Researcher: The target is an SMI1/KNR4 family protein from Neolewinella, or possibly one domain of it: MKFIDTEPDTSIEAIKQIETNHGIQFPSEYVRHILKYNGGSCSPDTFSFMEDGEKAESQIDYFHAVNSGDDYDLSRCIQDLNGEGRLNKYLIPIATDPLGNFVLISCRESDFGKIYFWDHENEFDNSYQPAYLSDTLNEFLNSLYS

The starting binder is an antibody Fv: VH: EVQLQQSGPELVKPGASVKMSCKASGYSITESPMHWVKQKPGQGLEWIGYIITLKDIIKYNEKFKGKATLTSDKSSSTAYMELSSLTSEDSAVYYCARTHKESYWGQGTLVTVSA VL: DIVMTQSPATLSVTPGDRVSLSCRASQSVHRHLHWYRQKSHESPRLLIKYVSFRASGIPSRFSGSGSGSDFTLSINSVEPEDVGVYYCQNYAPWGSTFGSGTKLEIK

Computed backbone of the complex, before any changes:
Amino acid sequence: MKFIDTEPDTSIEAIKQIETNHGIQFPSEYVRHILKYNGGSCSPDTFSFMEDGEKAESQIDYFHAVNSGDDYDLSRCIQDLNGEGRLNKYLIPIATDPLGNFVLISCRESDFGKIYFWDHENEFDNSYQPAYLSDTLNEFLNSLYS
Amino acid sequence: EVQLQQSGPELVKPGASVKMSCKASGYSITESPMHWVKQKPGQGLEWIGYIITLKDIIKYNEKFKGKATLTSDKSSSTAYMELSSLTSEDSAVYYCARTHKESYWGQGTLVTVSA
Amino acid sequence: DIVMTQSPATLSVTPGDRVSLSCRASQSVHRHLHWYRQKSHESPRLLIKYVSFRASGIPSRFSGSGSGSDFTLSINSVEPEDVGVYYCQNYAPWGSTFGSGTKLEIK
């Protein structure tokens, strides 16, 4: 697995500040990931999910970064999506695909660390649930293909 | 067939307020965000904000906070925008638009602020 | 705030010309960049979404390219119906910004 175009390295202090600001606790696996790779794109980048009973695919465009300072900064995404009620408070958007959909990591007690795909085009369908991808971030990353 | 039908032109005096409507047919306004866009005569497009009726979420361009107020009525599938404390700078065509999944725009409401 | 700058402001062409319209963002918008055309006295119409994906019903002569902060809309062979003002837009779930516009006209 190769990462490119990462932001400058971040710190545990910066990550803890995000947790405090938003009232959440990140899975330790995700904290370790960000400390090693702050943002960036990866190769391989393709993943599968189930949509309406059929297999579909998407790609990681980039991971959201700590203190990147742009509109796709991790803390800004959390504020604008989870803080505004667009996403469940504990489903954290950790990456985006080329069409503005999100890969989520759960900070909920019931499914802590599980990875999901959120298709923004289904946001306003009351029956829509994010598609399950994996039990852990490392499982998800190891499942990516070209 | 999706259509956005906006209310007719408004001629108003400085300092007054105006409220315009955008009626959605072919879908319910709970099915997507409704955006509002300003265009002064001969000028470009300026995003005002959106309303997400399903979740009671409203987001404004900072420039329009205090100027524009977005509301909606789910039962009539109608979105509204009110402009307050009108000045000549508010004279423009105002569009409502649904851009989620497919792009649909209303025909525009002309607001003219004249003493 | 993101500022979207389009150039040229006006482009005068002959039918059949190949043209390119530029859009530059003040910071990276990744692939959250869309193109609209507005004909005189009409509402804007979406042409291209997410840099390069044509909207439904848009002719193949329209194409988009770019990433990050530099984007191009290309019209392979301009037709008289293509006259209008072209806007780029940064759109994300949390907000939107339109570019300054490029007016395309026939000589």

How does it sit?

Modeller: Every structure and binding outcome here is a computer prediction, not a measurement. Numbering runs sequentially along each chain, and binder residues are marked heavy or light.

The heavy chain gathers around target Arg86 and the loop from Glu121 to Phe124. Light CDR-L2 covers target Leu99, while CDR-L1 and CDR-L3 meet at target Tyr72, with light Trp94 also reaching the helical target residues Cys77 and Asp80. The best design so far serves as the template for each trial.

Researcher: What does heavy L54V do in CDR-H2?

Modeller: It scores below the template. Valine still lies against target Phe124, as leucine does, and heavy Lys101 gains a backbone hydrogen bond to target Glu121, so the contacts do not explain the drop.

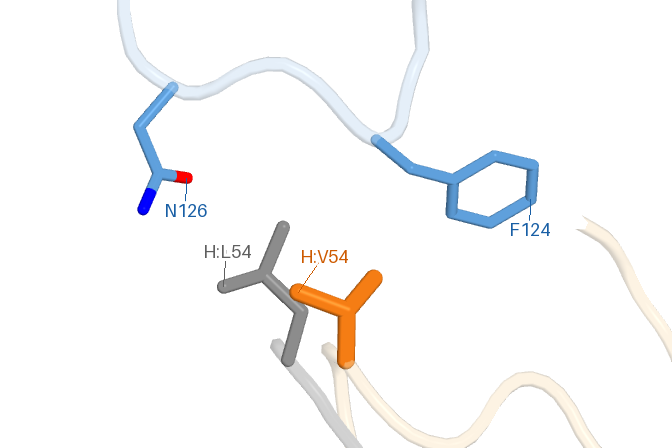
Heavy L54V beside target Phe124 and Asn126, with the old side chain gray, the new one orange and target residues blue. Each close-up shows one of several predicted models, with close polar atoms joined by dashes; the text follows the consensus of the predictions, so the two can differ.

Researcher: And heavy S32R in CDR-H1 together with heavy K101S in CDR-H3?

Modeller: The pair is inferior by the score. In the template, heavy Ser32 grazes target Phe124, and heavy Lys101 rests against target Glu121 and hydrogen-bonds to its backbone. The variant has no reliable placement, and neither substitution can be blamed alone.

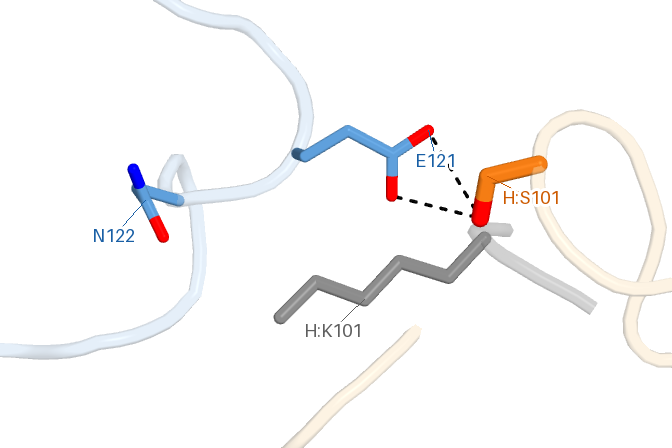
Heavy K101S with target Glu121 and Asn122.

Researcher: How about light Y50H in CDR-L2?

Modeller: It is predicted to be very harmful. The tyrosine leans on target Leu99 and hydrogen-bonds to its backbone and to target His120. Histidine may be too small to fill that space, but the modelled complex is too uncertain to show it.

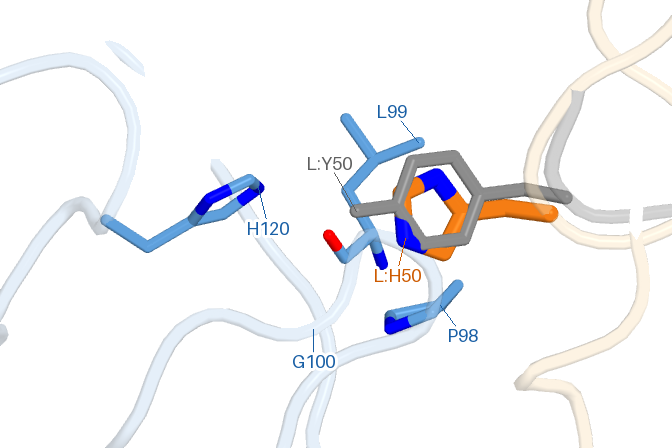
Light Y50H with target Pro98, Leu99, Gly100 and His120.

Researcher: What happens with heavy P33E in CDR-H1?

Modeller: It scores above the template and replaces it. Proline only rests on target Phe124. Glutamate keeps that contact and adds a salt bridge to target Arg86, which probably outweighs having the like charge of target Glu123 nearby.

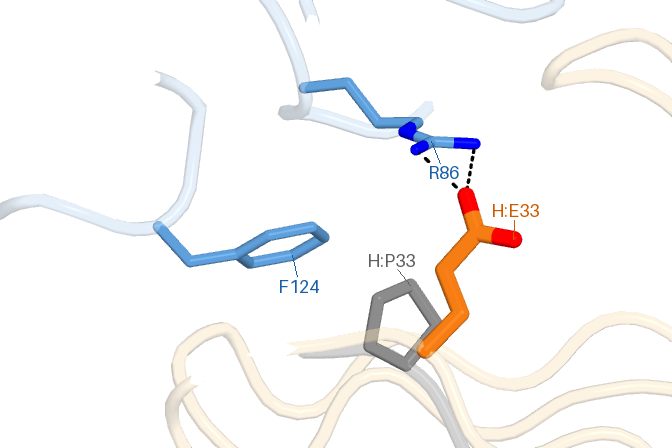
Heavy P33E with target Arg86 and Phe124.

Researcher: And next door, heavy S32G?

Modeller: It is far superior by the score and becomes the template. Glycine, like serine, only brushes target Phe124. The gains lie elsewhere: heavy Lys59 forms a salt bridge with target Glu84, and light His32 and Asn90 hydrogen-bond to target Tyr62 and Tyr72, respectively. Glycine's backbone freedom may let the whole Fv settle more closely.

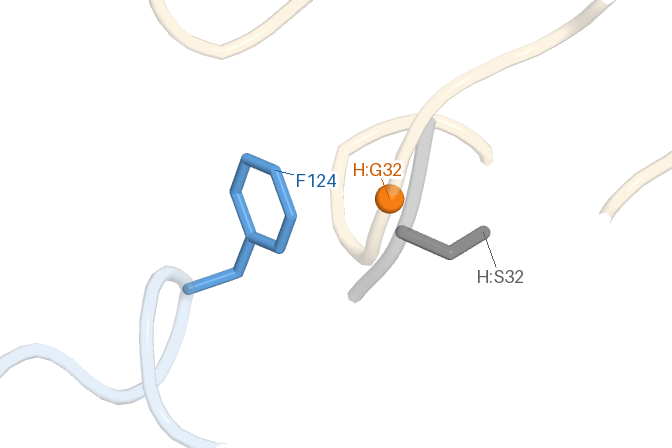
Heavy S32G with target Phe124.

Researcher: What about heavy Y50T in CDR-H2?

Modeller: That scores far below the template. Tyrosine hydrogen-bonds to target Arg86, whereas threonine, presumably too short, finds no lasting contact. The light chain also loses its hydrogen bonds to target Tyr62 and Tyr72, and light Lys49 its salt bridge to target Glu121.

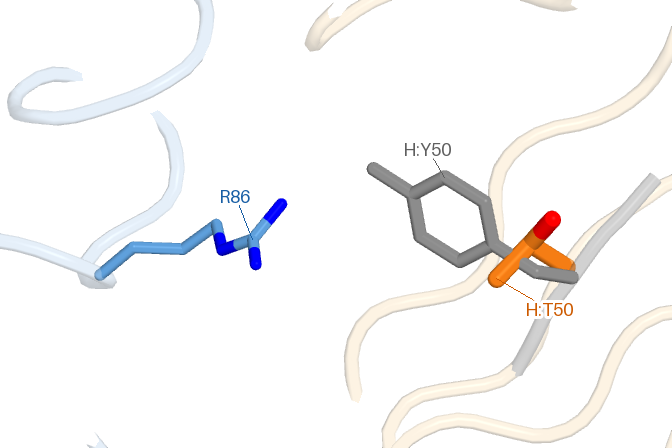
Heavy Y50T with target Arg86.

Researcher: How does heavy K59L fare, in the same loop?

Modeller: The prediction is that it does great harm. Lysine forms salt bridges with target Asp80 and Glu84, an acidic helical patch. Leucine has no charge to offer and makes no stable contact. Light His32 and Asn90 also lose their hydrogen bonds, and new light-chain contacts with target Asp70, Asp71 and Pro98 apparently cannot compensate.

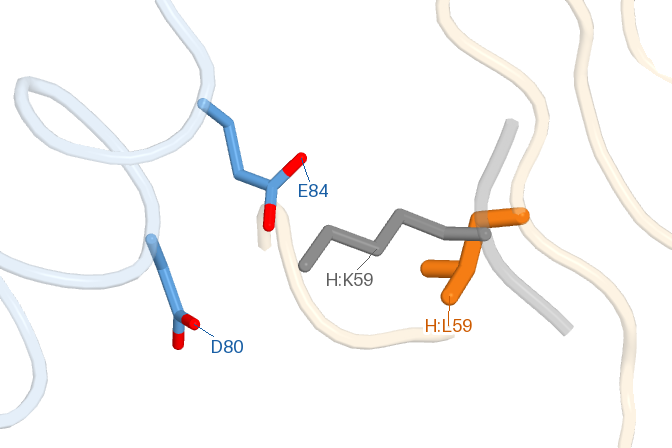
Heavy K59L with target Asp80 and Glu84.

Researcher: What does light Y50T give?

Modeller: A design far inferior by the score. Threonine still touches target Leu99 but lacks the tyrosine's hydrogen bond to that backbone and its contact with target Gly100. Salt bridges to target Glu84 and Glu121 also disappear, suggesting that the large ring helps position the wider interface.

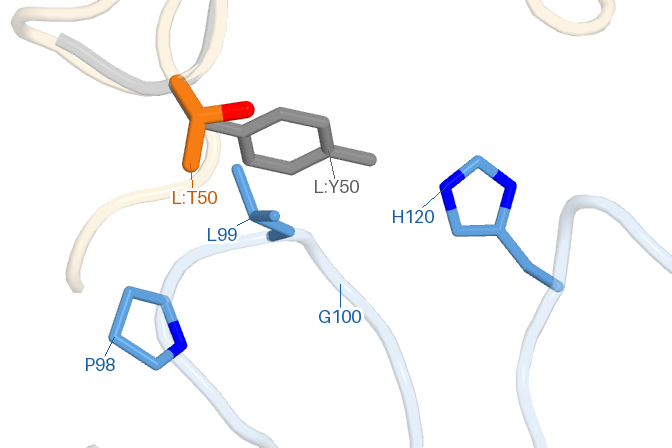
Light Y50T with target Pro98, Leu99, Gly100 and His120.

Researcher: And heavy Y50S combined with the framework substitution light K49R?

Modeller: Together they score far below the template. Serine gives up the hydrogen bond to target Arg86. Arginine, though still positive, loses the lysine's salt bridge to target Glu121 and merely skims target Leu99. Heavy Lys59 also parts from target Asp80. The trial cannot divide the cost between the substitutions.

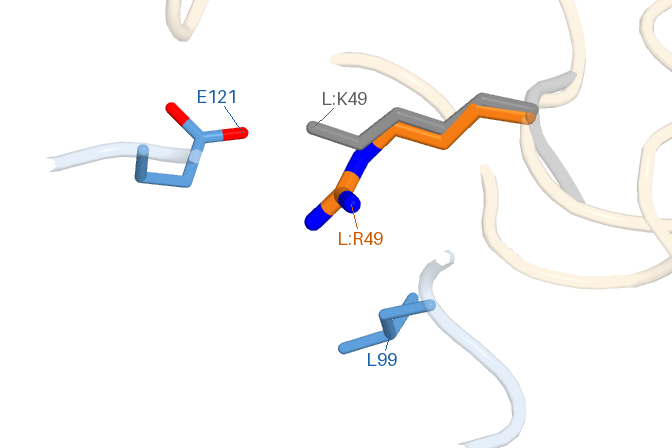
Light K49R with target Leu99 and Glu121.

Researcher: What about light Y50L?

Modeller: It is predicted to be harmful. Leucine keeps a hydrophobic contact with target Leu99, but neither the backbone hydrogen bond nor the reach to target Gly100. Light His32 trades its hydrogen bond from target Tyr62 to Asp71, and salt bridges to target Glu121 and Glu123 vanish. With histidine and threonine also falling short, the site seems to suit tyrosine's size and shape.

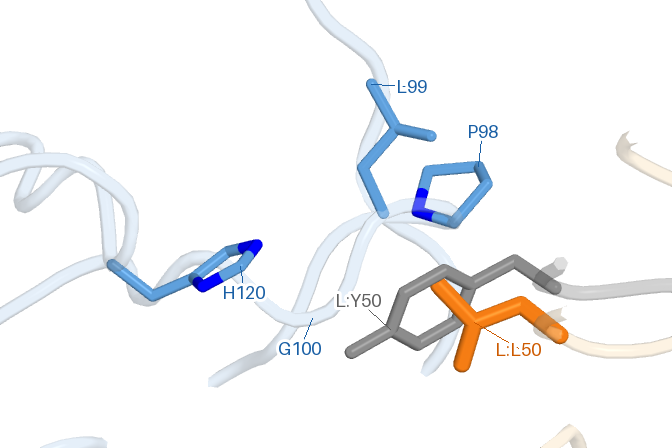
Light Y50L with target Pro98, Leu99, Gly100 and His120.

Researcher: And heavy Y50E?

Modeller: By the score it is inferior. Glutamate could in principle pair with target Arg86, yet it holds no steady contact in place of the tyrosine's hydrogen bond, and heavy Glu33 loses its own bridge to that arginine. As with threonine and serine, what is missing may be the reach of a rigid ring.

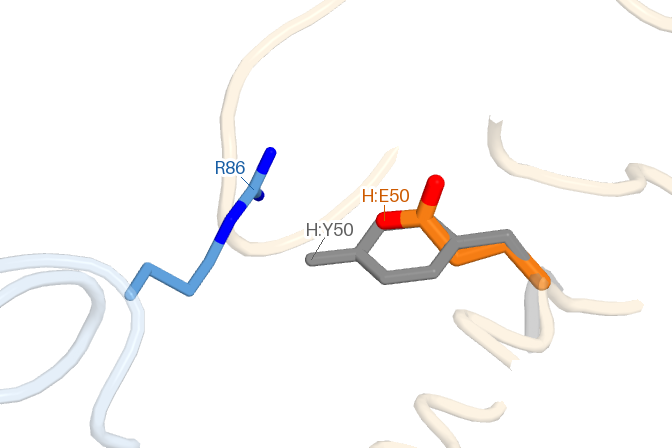
Heavy Y50E with target Arg86.

Researcher: What does light F53Y do in CDR-L2?

Modeller: It is predicted to be harmless, scoring about level, so the template keeps phenylalanine. Either ring lies against target Leu99, and the added hydroxyl finds no partner on the target.

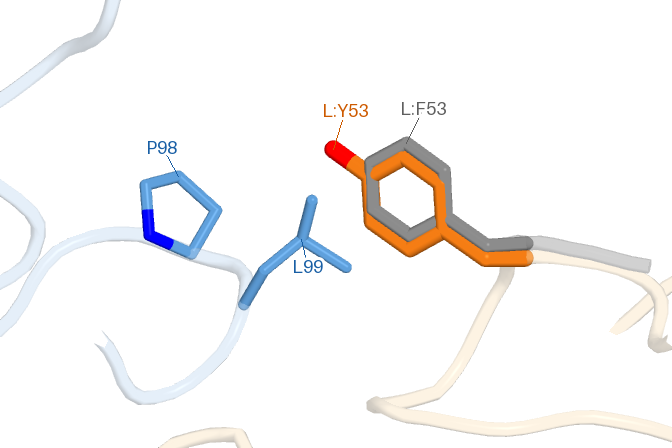
Light F53Y with target Pro98 and Leu99.

Researcher: How about light S28R with light V29I, both in CDR-L1?

Modeller: The pair is predicted to be helpful, and both enter the template. The old residues hardly reach target Tyr72. Now arginine forms salt bridges with target Glu7 and Asp70, while the larger isoleucine settles against Tyr72. Charge pairing and fuller packing are both plausible causes, and the trial does not separate them.

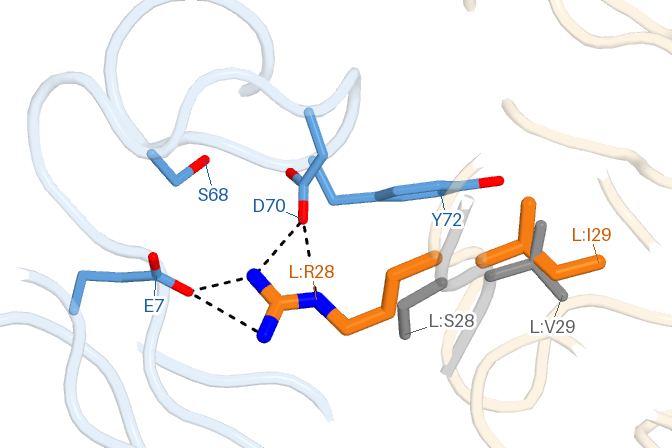
Light S28R and V29I with target Glu7, Ser68, Asp70 and Tyr72.

Researcher: And heavy H100N in CDR-H3?

Modeller: The score is essentially unchanged, and histidine stays. Asparagine makes the same hydrogen bond to the backbone of target Glu121 and likewise contacts Glu121 and Phe124. Elsewhere, heavy Glu33 picks up contact with target Phe124, while heavy Lys55 loses a hydrogen bond to the backbone of target Gly85.

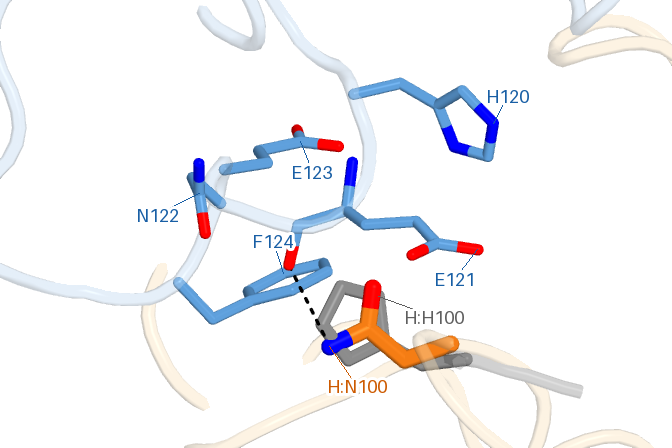
Heavy H100N with the target stretch from His120 to Phe124.

Researcher: What happens with light I29Y?

Modeller: It scores far below the template. Isoleucine fits against target Tyr72, but tyrosine scarcely meets it. Light His32 loses its hold on target Tyr62 and Tyr72, and light Gln27 its hydrogen bond to target Asp71. The bulky ring probably displaces CDR-L1, at a cost that new bonds to target Asp61, Leu99 and His120 do not repay.

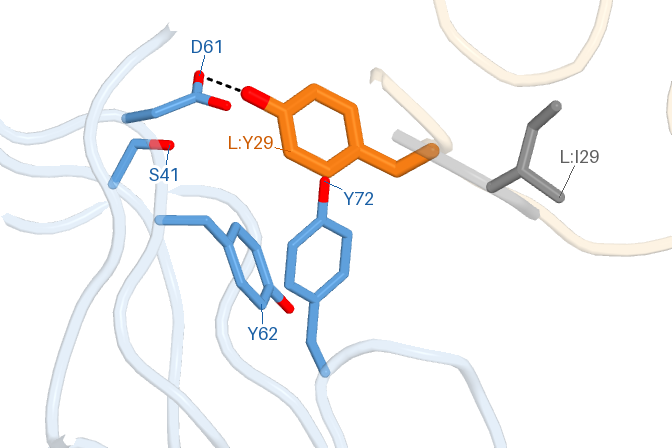
Light I29Y, with the old binder laid onto the new pose, near target Ser41, Asp61, Tyr62 and Tyr72.

Researcher: Which design is best overall?

Modeller: The one carrying heavy S32G and P33E with light S28R and V29I. It scores far above the start, and its interface is predicted with confidence: VH: EVQLQQSGPELVKPGASVKMSCKASGYSITEGEMHWVKQKPGQGLEWIGYIITLKDIIKYNEKFKGKATLTSDKSSSTAYMELSSLTSEDSAVYYCARTHKESYWGQGTLVTVSA VL: DIVMTQSPATLSVTPGDRVSLSCRASQRIHRHLHWYRQKSHESPRLLIKYVSFRASGIPSRFSGSGSGSDFTLSINSVEPEDVGVYYCQNYAPWGSTFGSGTKLEIK

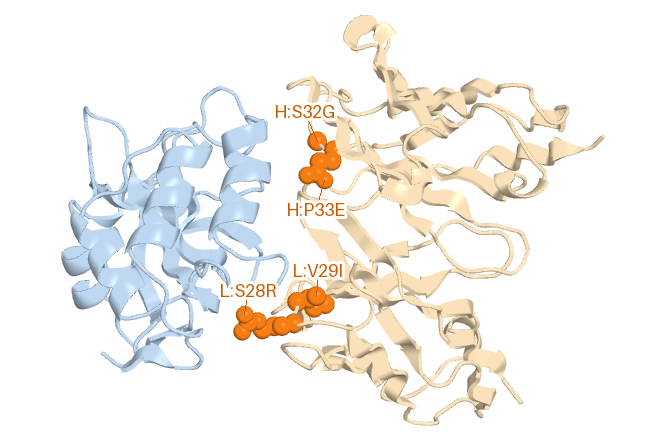
The whole final complex, with the target pale blue, the binder pale orange and side chains that differ from the start as orange spheres.

Researcher: So what does this target want from a binder?

Modeller: The predictions favor positive side chains facing its acidic patches: heavy Lys59 at target Asp80 and Glu84, heavy Lys55 at target Glu123, light Lys49 at target Glu121, and light Arg28 at target Glu7 and Asp70. Target Arg86 is best met by an acid at heavy 33 and a tyrosine at heavy 50, and glycine is favored at heavy 32.

They also favor well-fitted nonpolar packing: light Tyr50 and an aromatic ring at light 53 on target Leu99, light Ile29 and Trp94 on target Tyr72, and heavy Leu54 on target Phe124. Heavy 100 accepts either histidine or asparagine to bond with the target backbone.

The predictions argue against replacing either chain's Tyr50 with something smaller, removing the charge at heavy 59, shortening heavy Leu54, or putting a bulky ring at light 29.